# Antibody substitutions at a helical site on Elongin-A

An arginine on a helix of Elongin-A stood out at the site studied here, offering an antibody Fv both a positive charge and a long aliphatic stem. No affinities were measured, and all structures and binding outcomes are computed predictions.

Target sequence: MMRRDQIRAHKRPTPTLVDLCVQKVIHNVRYLGNVGSFDQHMLEQILPHCTADQLMHVEKSTKGRDLSPVTDKLWKKFFEKQFGTNSTDEVIKRMKEKRVSFRWMQLFESLMGK

Starting Fv: VH: QVQLVQSGAEVKKPGSSVKVSCKASGGSIRNLAISWVRQAPGQGLEWMGWIAPRFDDTNYAQKFQGRVIITADESSNTAYMELNSLKSEDTAVYYCAKDLHNSPILLLLPLPGALGIWGQGTMVTVSS VL: DIVLTQTPLSLPVSLGDQASISCRSSQSVKNMFLKTALHWYLQKPGQSPKLLIYKVSNRASGVPDRFSGSGSGTDFTLKISRVEAEDLGVYFCSQNMNGAPTTFGAGTKLELK

Predicted starting complex, target first:
Amino acid sequence: MMRRDQIRAHKRPTPTLVDLCVQKVIHNVRYLGNVGSFDQHMLEQILPHCTADQLMHVEKSTKGRDLSPVTDKLWKKFFEKQFGTNSTDEVIKRMKEKRVSFRWMQLFESLMGK
Amino acid sequence: QVQLVQSGAEVKKPGSSVKVSCKASGGSIRNLAISWVRQAPGQGLEWMGWIAPRFDDTNYAQKFQGRVIITADESSNTAYMELNSLKSEDTAVYYCAKDLHNSPILLLLPLPGALGIWGQGTMVTVSS
Amino acid sequence: DIVLTQTPLSLPVSLGDQASISCRSSQSVKNMFLKTALHWYLQKPGQSPKLLIYKVSNRASGVPDRFSGSGSGTDFTLKISRVEAEDLGVYFCSQNMNGAPTTFGAGTKLELK
Repeated sequence: MMRRDQIRAHKRPTPTLVDLCVQKVIHNVRYLGNVGSFDQHMLEQILPHCTADQLMHVEKSTKGRDLSPVTDKLWKKFFEKQFGTNSTDEVIKRMKEKRVSFRWMQLFESLMGK
Repeated sequence: QVQLVQSGAEVKKPGSSVKVSCKASGGSIRNLAISWVRQAPGQGLEWMGWIAPRFDDTNYAQKFQGRVIITADESSNTAYMELNSLKSEDTAVYYCAKDLHNSPILLLLPLPGALGIWGQGTMVTVSS
Repeated sequence: DIVLTQTPLSLPVSLGDQASISCRSSQSVKNMFLKTALHWYLQKPGQSPKLLIYKVSNRASGVPDRFSGSGSGTDFTLKISRVEAEDLGVYFCSQNMNGAPTTFGAGTKLELK
């Protein structure tokens, strides 16, 4: 157990004001747009609750901030759910072989297009 | 818009080789995927192989493996198809065609697309 | 190799007729990213082939809306709602799934009665 902030691993009876705000945002995740003012810890708690369409809207609505440190692993999970493990592994293999790296949002968006 | 212009008609003897060129304009060949397709007189279409220069990918139909060499020269913006050990059955119109792939991401994957833009064709006649 | 069987091989029509061309594949043509890699081309006399429809039902740029593609599994259809003189020629279906060699159907000649 560790924390920069105060986390009581065995006792979680009283949520902080921040925890209550995070839960309210999660309940209303379908209305999220620009999240540029949210710290990374809040984004890590909130954004996993998005659908792919909701997360795409958040990505396009958030200007001036790169969300990929939080969202790239979420896009990989969406990619794998959509296309399966074998297709995901082939993409990883090809990126490694060709020594290129694309964000999973870009890969998902390109292959979901017509 | 990309355009593909091919070299002129050729008459060859059996046992010789032919090298057909396909010059691209309106875009860099590095960012294209080029297929070669032939058509014997009065016959259907036959895919020979494919090149994607950006990722150094080539692929040949098994029927032509060992006889066909597909290359690209980025400095002249030209793709080439060389067919060796020619036989009379190789008499055909040879086409180059560009895949619909519009993105470097899609070129990464070994998935040829539909052939969206075609050269005018090159007649190669093999006769004694 | 995936075999594409086109029917009919010859389709005589009058101008203004509806035309329907069938393509059947010997196996699934759905690629590893769940796109059905089945396409249609028209070759007019003395010309190069021209892409009409890609991935079953998507019209290529500049293709009139009287052309439509449909199908699923192994059975695919190209329809022309009102044949015009410029539509005459040979129609080919094609597939290119999962790094397998691209193959073409034998063609269907659309010609005047």

Numbering runs sequentially along each chain. In the starting model, that arginine, target Arg94, formed a salt bridge with heavy Asp57, as did target Lys98. Heavy CDR-H3 lay against the surface around target Phe102, while light CDR-L1 reached target Phe79 and Phe83. Each variant was made from, and compared with, the best design so far, called the template.

## CDR-L1 and CDR-H3

Light A37M raised predicted affinity and became the template. Neither alanine nor methionine at this CDR-L1 position touched the target steadily, so the effect was probably indirect. Elsewhere, heavy Ile105 gained contact with target Ser110, and the heavy Leu109 backbone hydrogen-bonded to target Arg94.

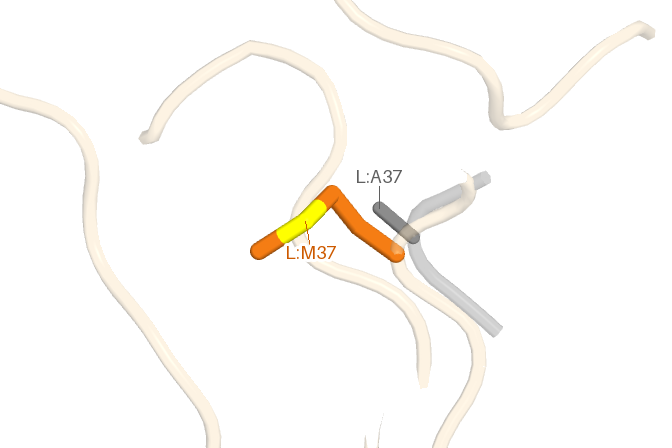
Light A37M, with the old side chain gray and the new one orange; target residues, blue in these close-ups, are too distant to appear. Dashes in these pictures mark polar contacts in a single prediction; some don't hold up in repeat predictions, and the text doesn't count them.

Heavy P104H+L108Y ranked lower and was set aside. In CDR-H3, His104 met target Phe102 as proline had. Leu108 had nestled among target Arg94, Met95, Lys98, Val100 and Phe102, with a backbone hydrogen bond to Arg94. Tyrosine kept these contacts and added hydrogen bonds to the target backbone at Val91, Arg94 and Met95, but both contacts gained with light A37M disappeared. The larger ring may have shifted the loop, although the substitutions were not separated.

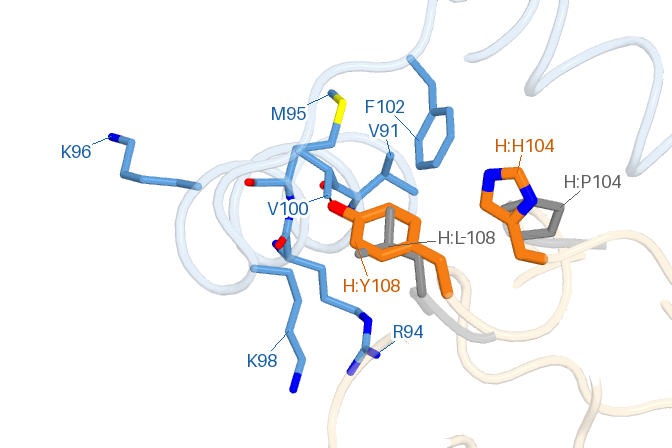
Heavy L108Y+P104H beside target Val91, Arg94, Met95, Lys98, Val100 and Phe102.

With heavy I105V + light F33Q, predicted affinity fell sharply, and the complex could not be modelled reliably. In the template, heavy Ile105 lay against target Phe102, Gln106, Leu107 and Ser110, and light Phe33 against target Phe79, Phe83, Ser87, Val91 and Leu111. Shortening one side chain and making the other polar plausibly weakened both hydrophobic patches.

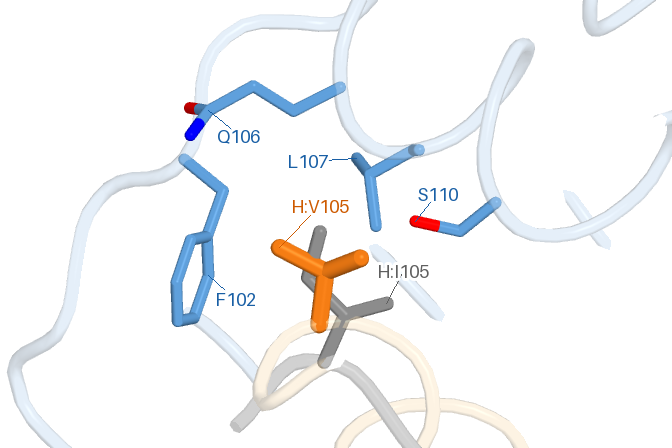
Heavy I105V with target Phe102, Gln106, Leu107 and Ser110.

Heavy P110Q + light M32R was expected to be a stronger binder and was carried forward. Heavy Pro110 had only grazed target Arg94, whereas glutamine rested against it. Light Met32 had touched target Ser87 and Glu90, with a backbone hydrogen bond to Ser87; arginine exchanged these for a salt bridge to Glu90. Heavy Leu109 also reached Glu90 but lost its Arg94 hydrogen bond, and light Phe33 and Leu34 lost some hydrophobic contact. Charge pairing may have helped, though neither substitution was tested alone.

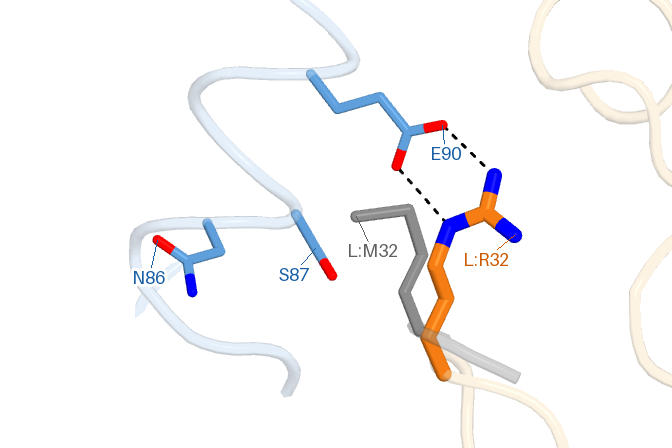
Light M32R near target Asn86, Ser87 and Glu90.

Heavy I105P+L108Q + light F33P+K35S ranked far lower, with no dependable binding geometry. It replaced three hydrophobic contact residues and light Lys35, which had hydrogen-bonded to the target Met112 backbone. Lost nonpolar surface and proline constraints in both loops were plausible causes.

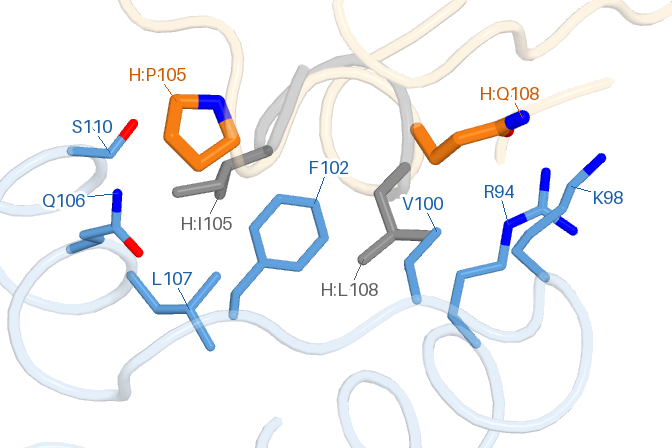
Heavy L108Q+I105P amid target Arg94, Lys98, Val100, Phe102, Gln106, Leu107 and Ser110.

## The target's C-terminal end and CDR-H2

Light K35H left predicted affinity essentially unchanged, and the template was kept. Lysine had leaned on target Met112 and bonded to its backbone; histidine bonded to the target Leu111 backbone instead. One polar contact apparently stood in for another.

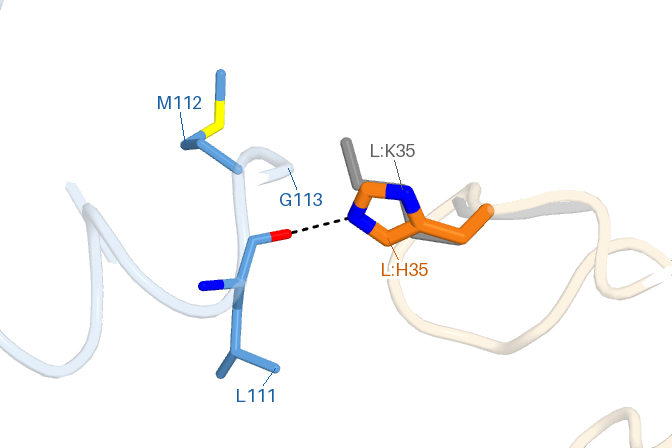
Light K35H beside target Leu111, Met112 and Gly113.

A much weaker binder was predicted for heavy F55L+L108I + light R32Y+K35P, whose placement on the target was uncertain. Heavy Phe55 in CDR-H2 had covered target Lys98 and Val100, and leucine offered a smaller surface. Isoleucine moved the branch point at heavy 108, tyrosine removed the charge facing target Glu90, and proline could not donate the hydrogen bond of light Lys35. Their separate costs remained unknown.

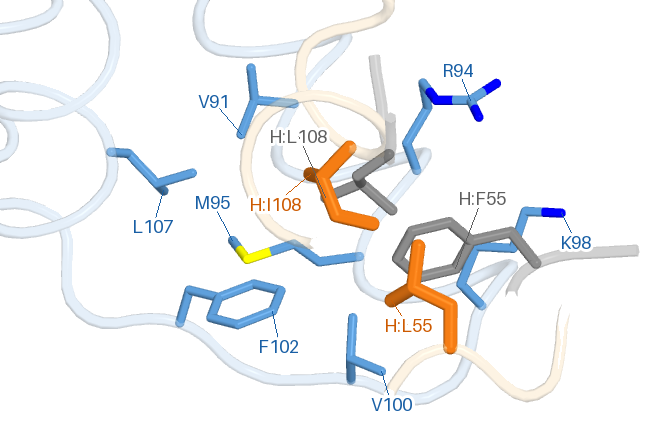
Heavy L108I+F55L with target Val91, Arg94, Met95, Lys98, Val100, Phe102 and Leu107.

Predicted affinity rose with heavy A52S+F55Y + light K35H+T102I, which became the template. Heavy Tyr55 preserved phenylalanine's contacts with target Lys98 and Val100, including the backbone hydrogen bond to Lys98. Light His35 now bonded to the target backbone at Leu111 and Gly113 rather than Met112. Heavy 52 (CDR-H2) and light 102 (CDR-L3) made no persistent target contact before or after. Since K35H alone had been neutral, the gain presumably involved the other substitutions, but the contacts did not show how.

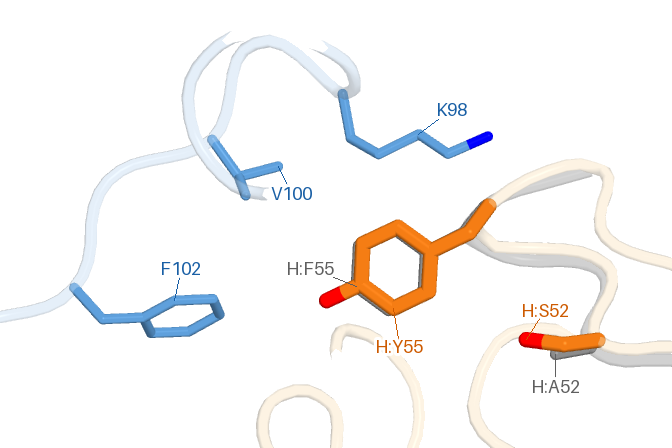
Heavy F55Y+A52S near target Lys98, Val100 and Phe102.

## CDR-L3 and the surface around target Phe102

Light P101G ranked below the template. Neither residue at this CDR-L3 position engaged the target steadily, yet heavy Tyr55 lost contact with target Val100, and heavy Leu109 with target Glu90. Glycine's flexibility may have loosened support for neighbouring loops.

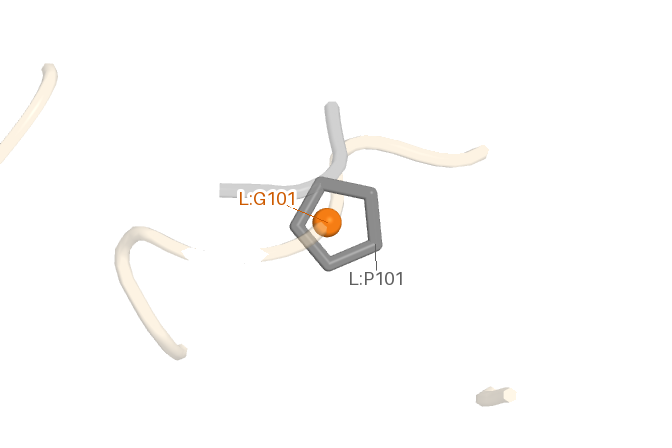
Light P101G, with no target residue near enough to be drawn.

Heavy L108W lowered predicted affinity steeply. Tryptophan retained leucine's backbone hydrogen bond and its contacts with target Arg94, Met95 and Phe102, and reached target Val91, but it lost target Lys98 and Val100. Heavy Tyr55 also stopped resting on those two residues, and heavy Leu109 left target Glu90. The indole seemed too bulky to fit without disturbing its neighbours.

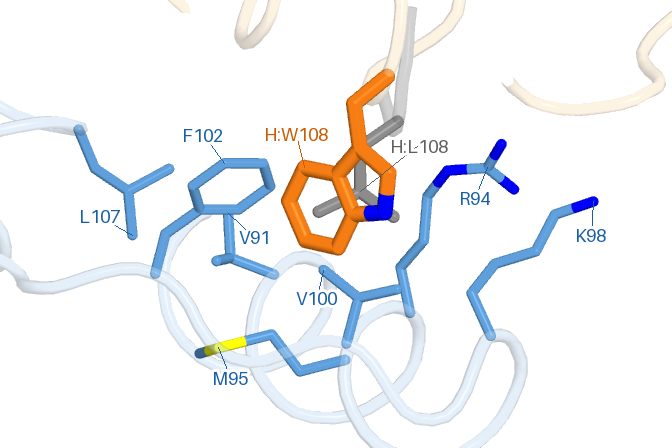
Heavy L108W among target Val91, Arg94, Met95, Lys98, Val100, Phe102 and Leu107.

Heavy I105F was expected to bind more weakly. Phenylalanine touched the same target residues as isoleucine, and heavy Leu106 gained target Ser110 and Leu111. However, heavy Leu108 lost target Val100 and light Phe33 lost target Phe79, suggesting that the ring was accommodated at the expense of packing elsewhere.

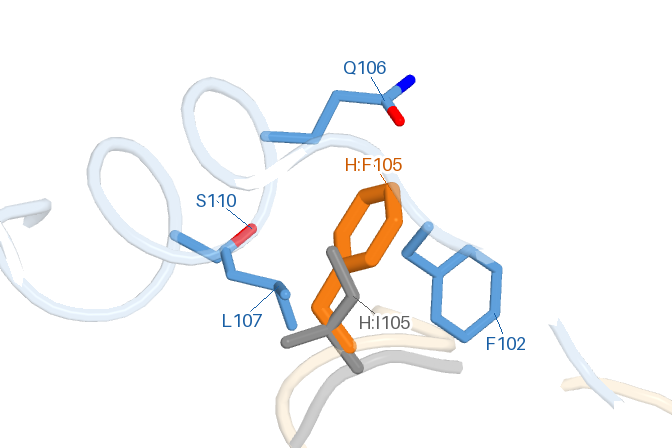
Heavy I105F against target Phe102, Gln106, Leu107 and Ser110.

## CDR-H1, CDR-L2 and CDR-H3

Heavy L32F + light V56A ranked about level with the template and was not retained. These positions, in CDR-H1 and CDR-L2 respectively, had no stable target contact before or after, consistent with their tolerating the changes in size.

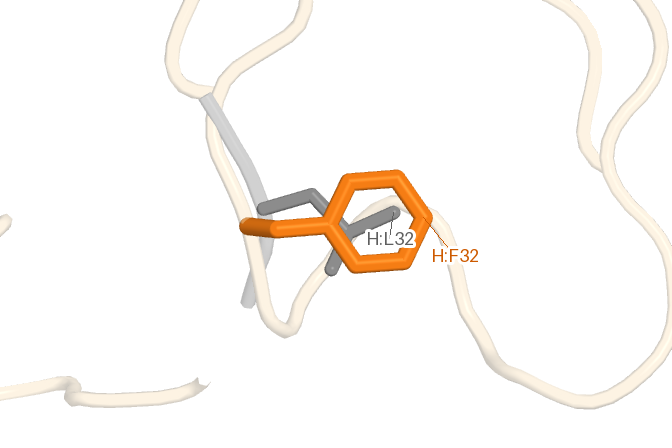
Heavy L32F, too far from the target for any of its residues to be shown.

For heavy I105L+L107F + light H35P+N58E, predicted affinity dropped greatly and no credible complex emerged. Heavy Leu107 had only brushed target Arg94, and light Asn58 target Lys114. Reshaping heavy Ile105 and removing the hydrogen-bonding side chain of light His35 affected firmer contacts, but no single cause could be assigned.

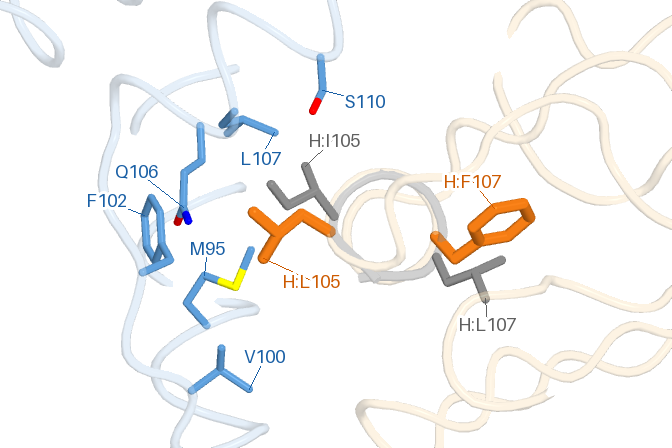
Heavy I105L+L107F with target Met95, Val100, Phe102, Gln106, Leu107 and Ser110.

Heavy L106I+L108G+L109N + light Y54P ranked far lower, and its binding mode was unresolved. Glycine removed the heavy Leu108 side chain, while asparagine put a polar group where heavy Leu109 had met target Glu90, Val91 and Leu111. Heavy Leu106 and light Tyr54 had made only marginal contacts, though proline at the latter, a framework position, may have strained the fold.

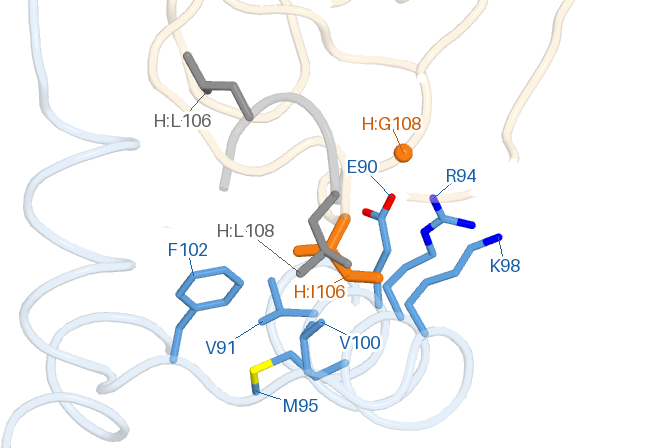
Heavy L106I+L108G, laid onto the template's pose, with target Glu90, Val91, Arg94, Met95, Lys98, Val100 and Phe102.

With heavy L108T, predicted affinity fell. Threonine still touched target Arg94, Lys98 and Phe102 but lost Met95, Val100 and the backbone hydrogen bond to Arg94. Light Phe33 regained target Val91, while heavy Leu109 lost target Glu90. The shorter, more polar side chain probably underfilled a space that tryptophan had crowded.

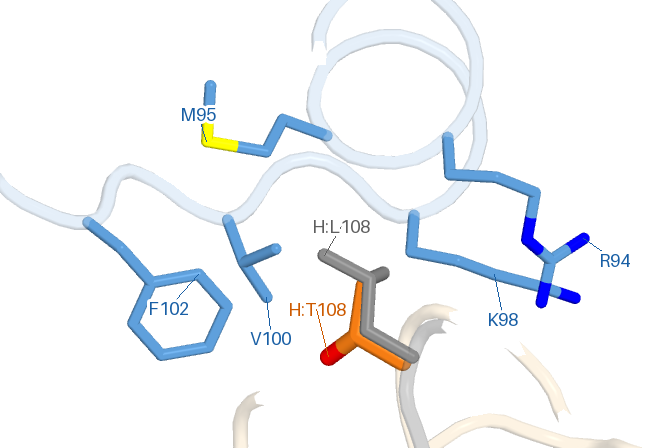
Heavy L108T beside target Arg94, Met95, Lys98, Val100 and Phe102.

## The interface as a whole

The best design carried heavy A52S+F55Y+P110Q and light M32R+K35H+A37M+T102I. It ranked far above the starting Fv, and its interface was predicted with confidence.

Final Fv: VH: QVQLVQSGAEVKKPGSSVKVSCKASGGSIRNLAISWVRQAPGQGLEWMGWISPRYDDTNYAQKFQGRVIITADESSNTAYMELNSLKSEDTAVYYCAKDLHNSPILLLLQLPGALGIWGQGTMVTVSS VL: DIVLTQTPLSLPVSLGDQASISCRSSQSVKNRFLHTMLHWYLQKPGQSPKLLIYKVSNRASGVPDRFSGSGSGTDFTLKISRVEAEDLGVYFCSQNMNGAPITFGAGTKLELK

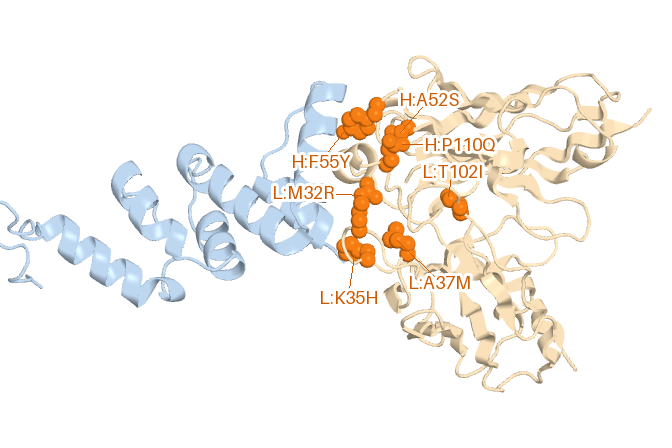
The final complex, with the target pale blue, the Fv pale orange and side chains that differ from the start as orange spheres.

The predictions favored medium-sized aliphatic side chains around target Phe102: leucine at heavy 108 and isoleucine at heavy 105. Single substitutions gave the clearest evidence here, disfavoring tryptophan and threonine at 108 and phenylalanine at 105. Heavy Leu109 and light Phe33 completed the hydrophobic contact around target Val91, Leu111, Phe79 and Phe83, although both were changed only in combinations.

Around this core, the favored design placed an aromatic ring at heavy 55 over target Lys98 and Val100, and glutamine at heavy 110 against target Arg94. It matched charges through heavy Asp57, facing target Arg94 and Lys98, and light Arg32, facing target Glu90. Light Lys55 and a hydrogen-bond donor at light 35, either lysine or histidine, engaged the target's C-terminal backbone.

The predictions argued against replacing several core contacts at once, and against combinations that introduced proline at contact positions. Residues outside the interface also mattered, with methionine preferred to alanine at light 37 and proline to glycine at light 101.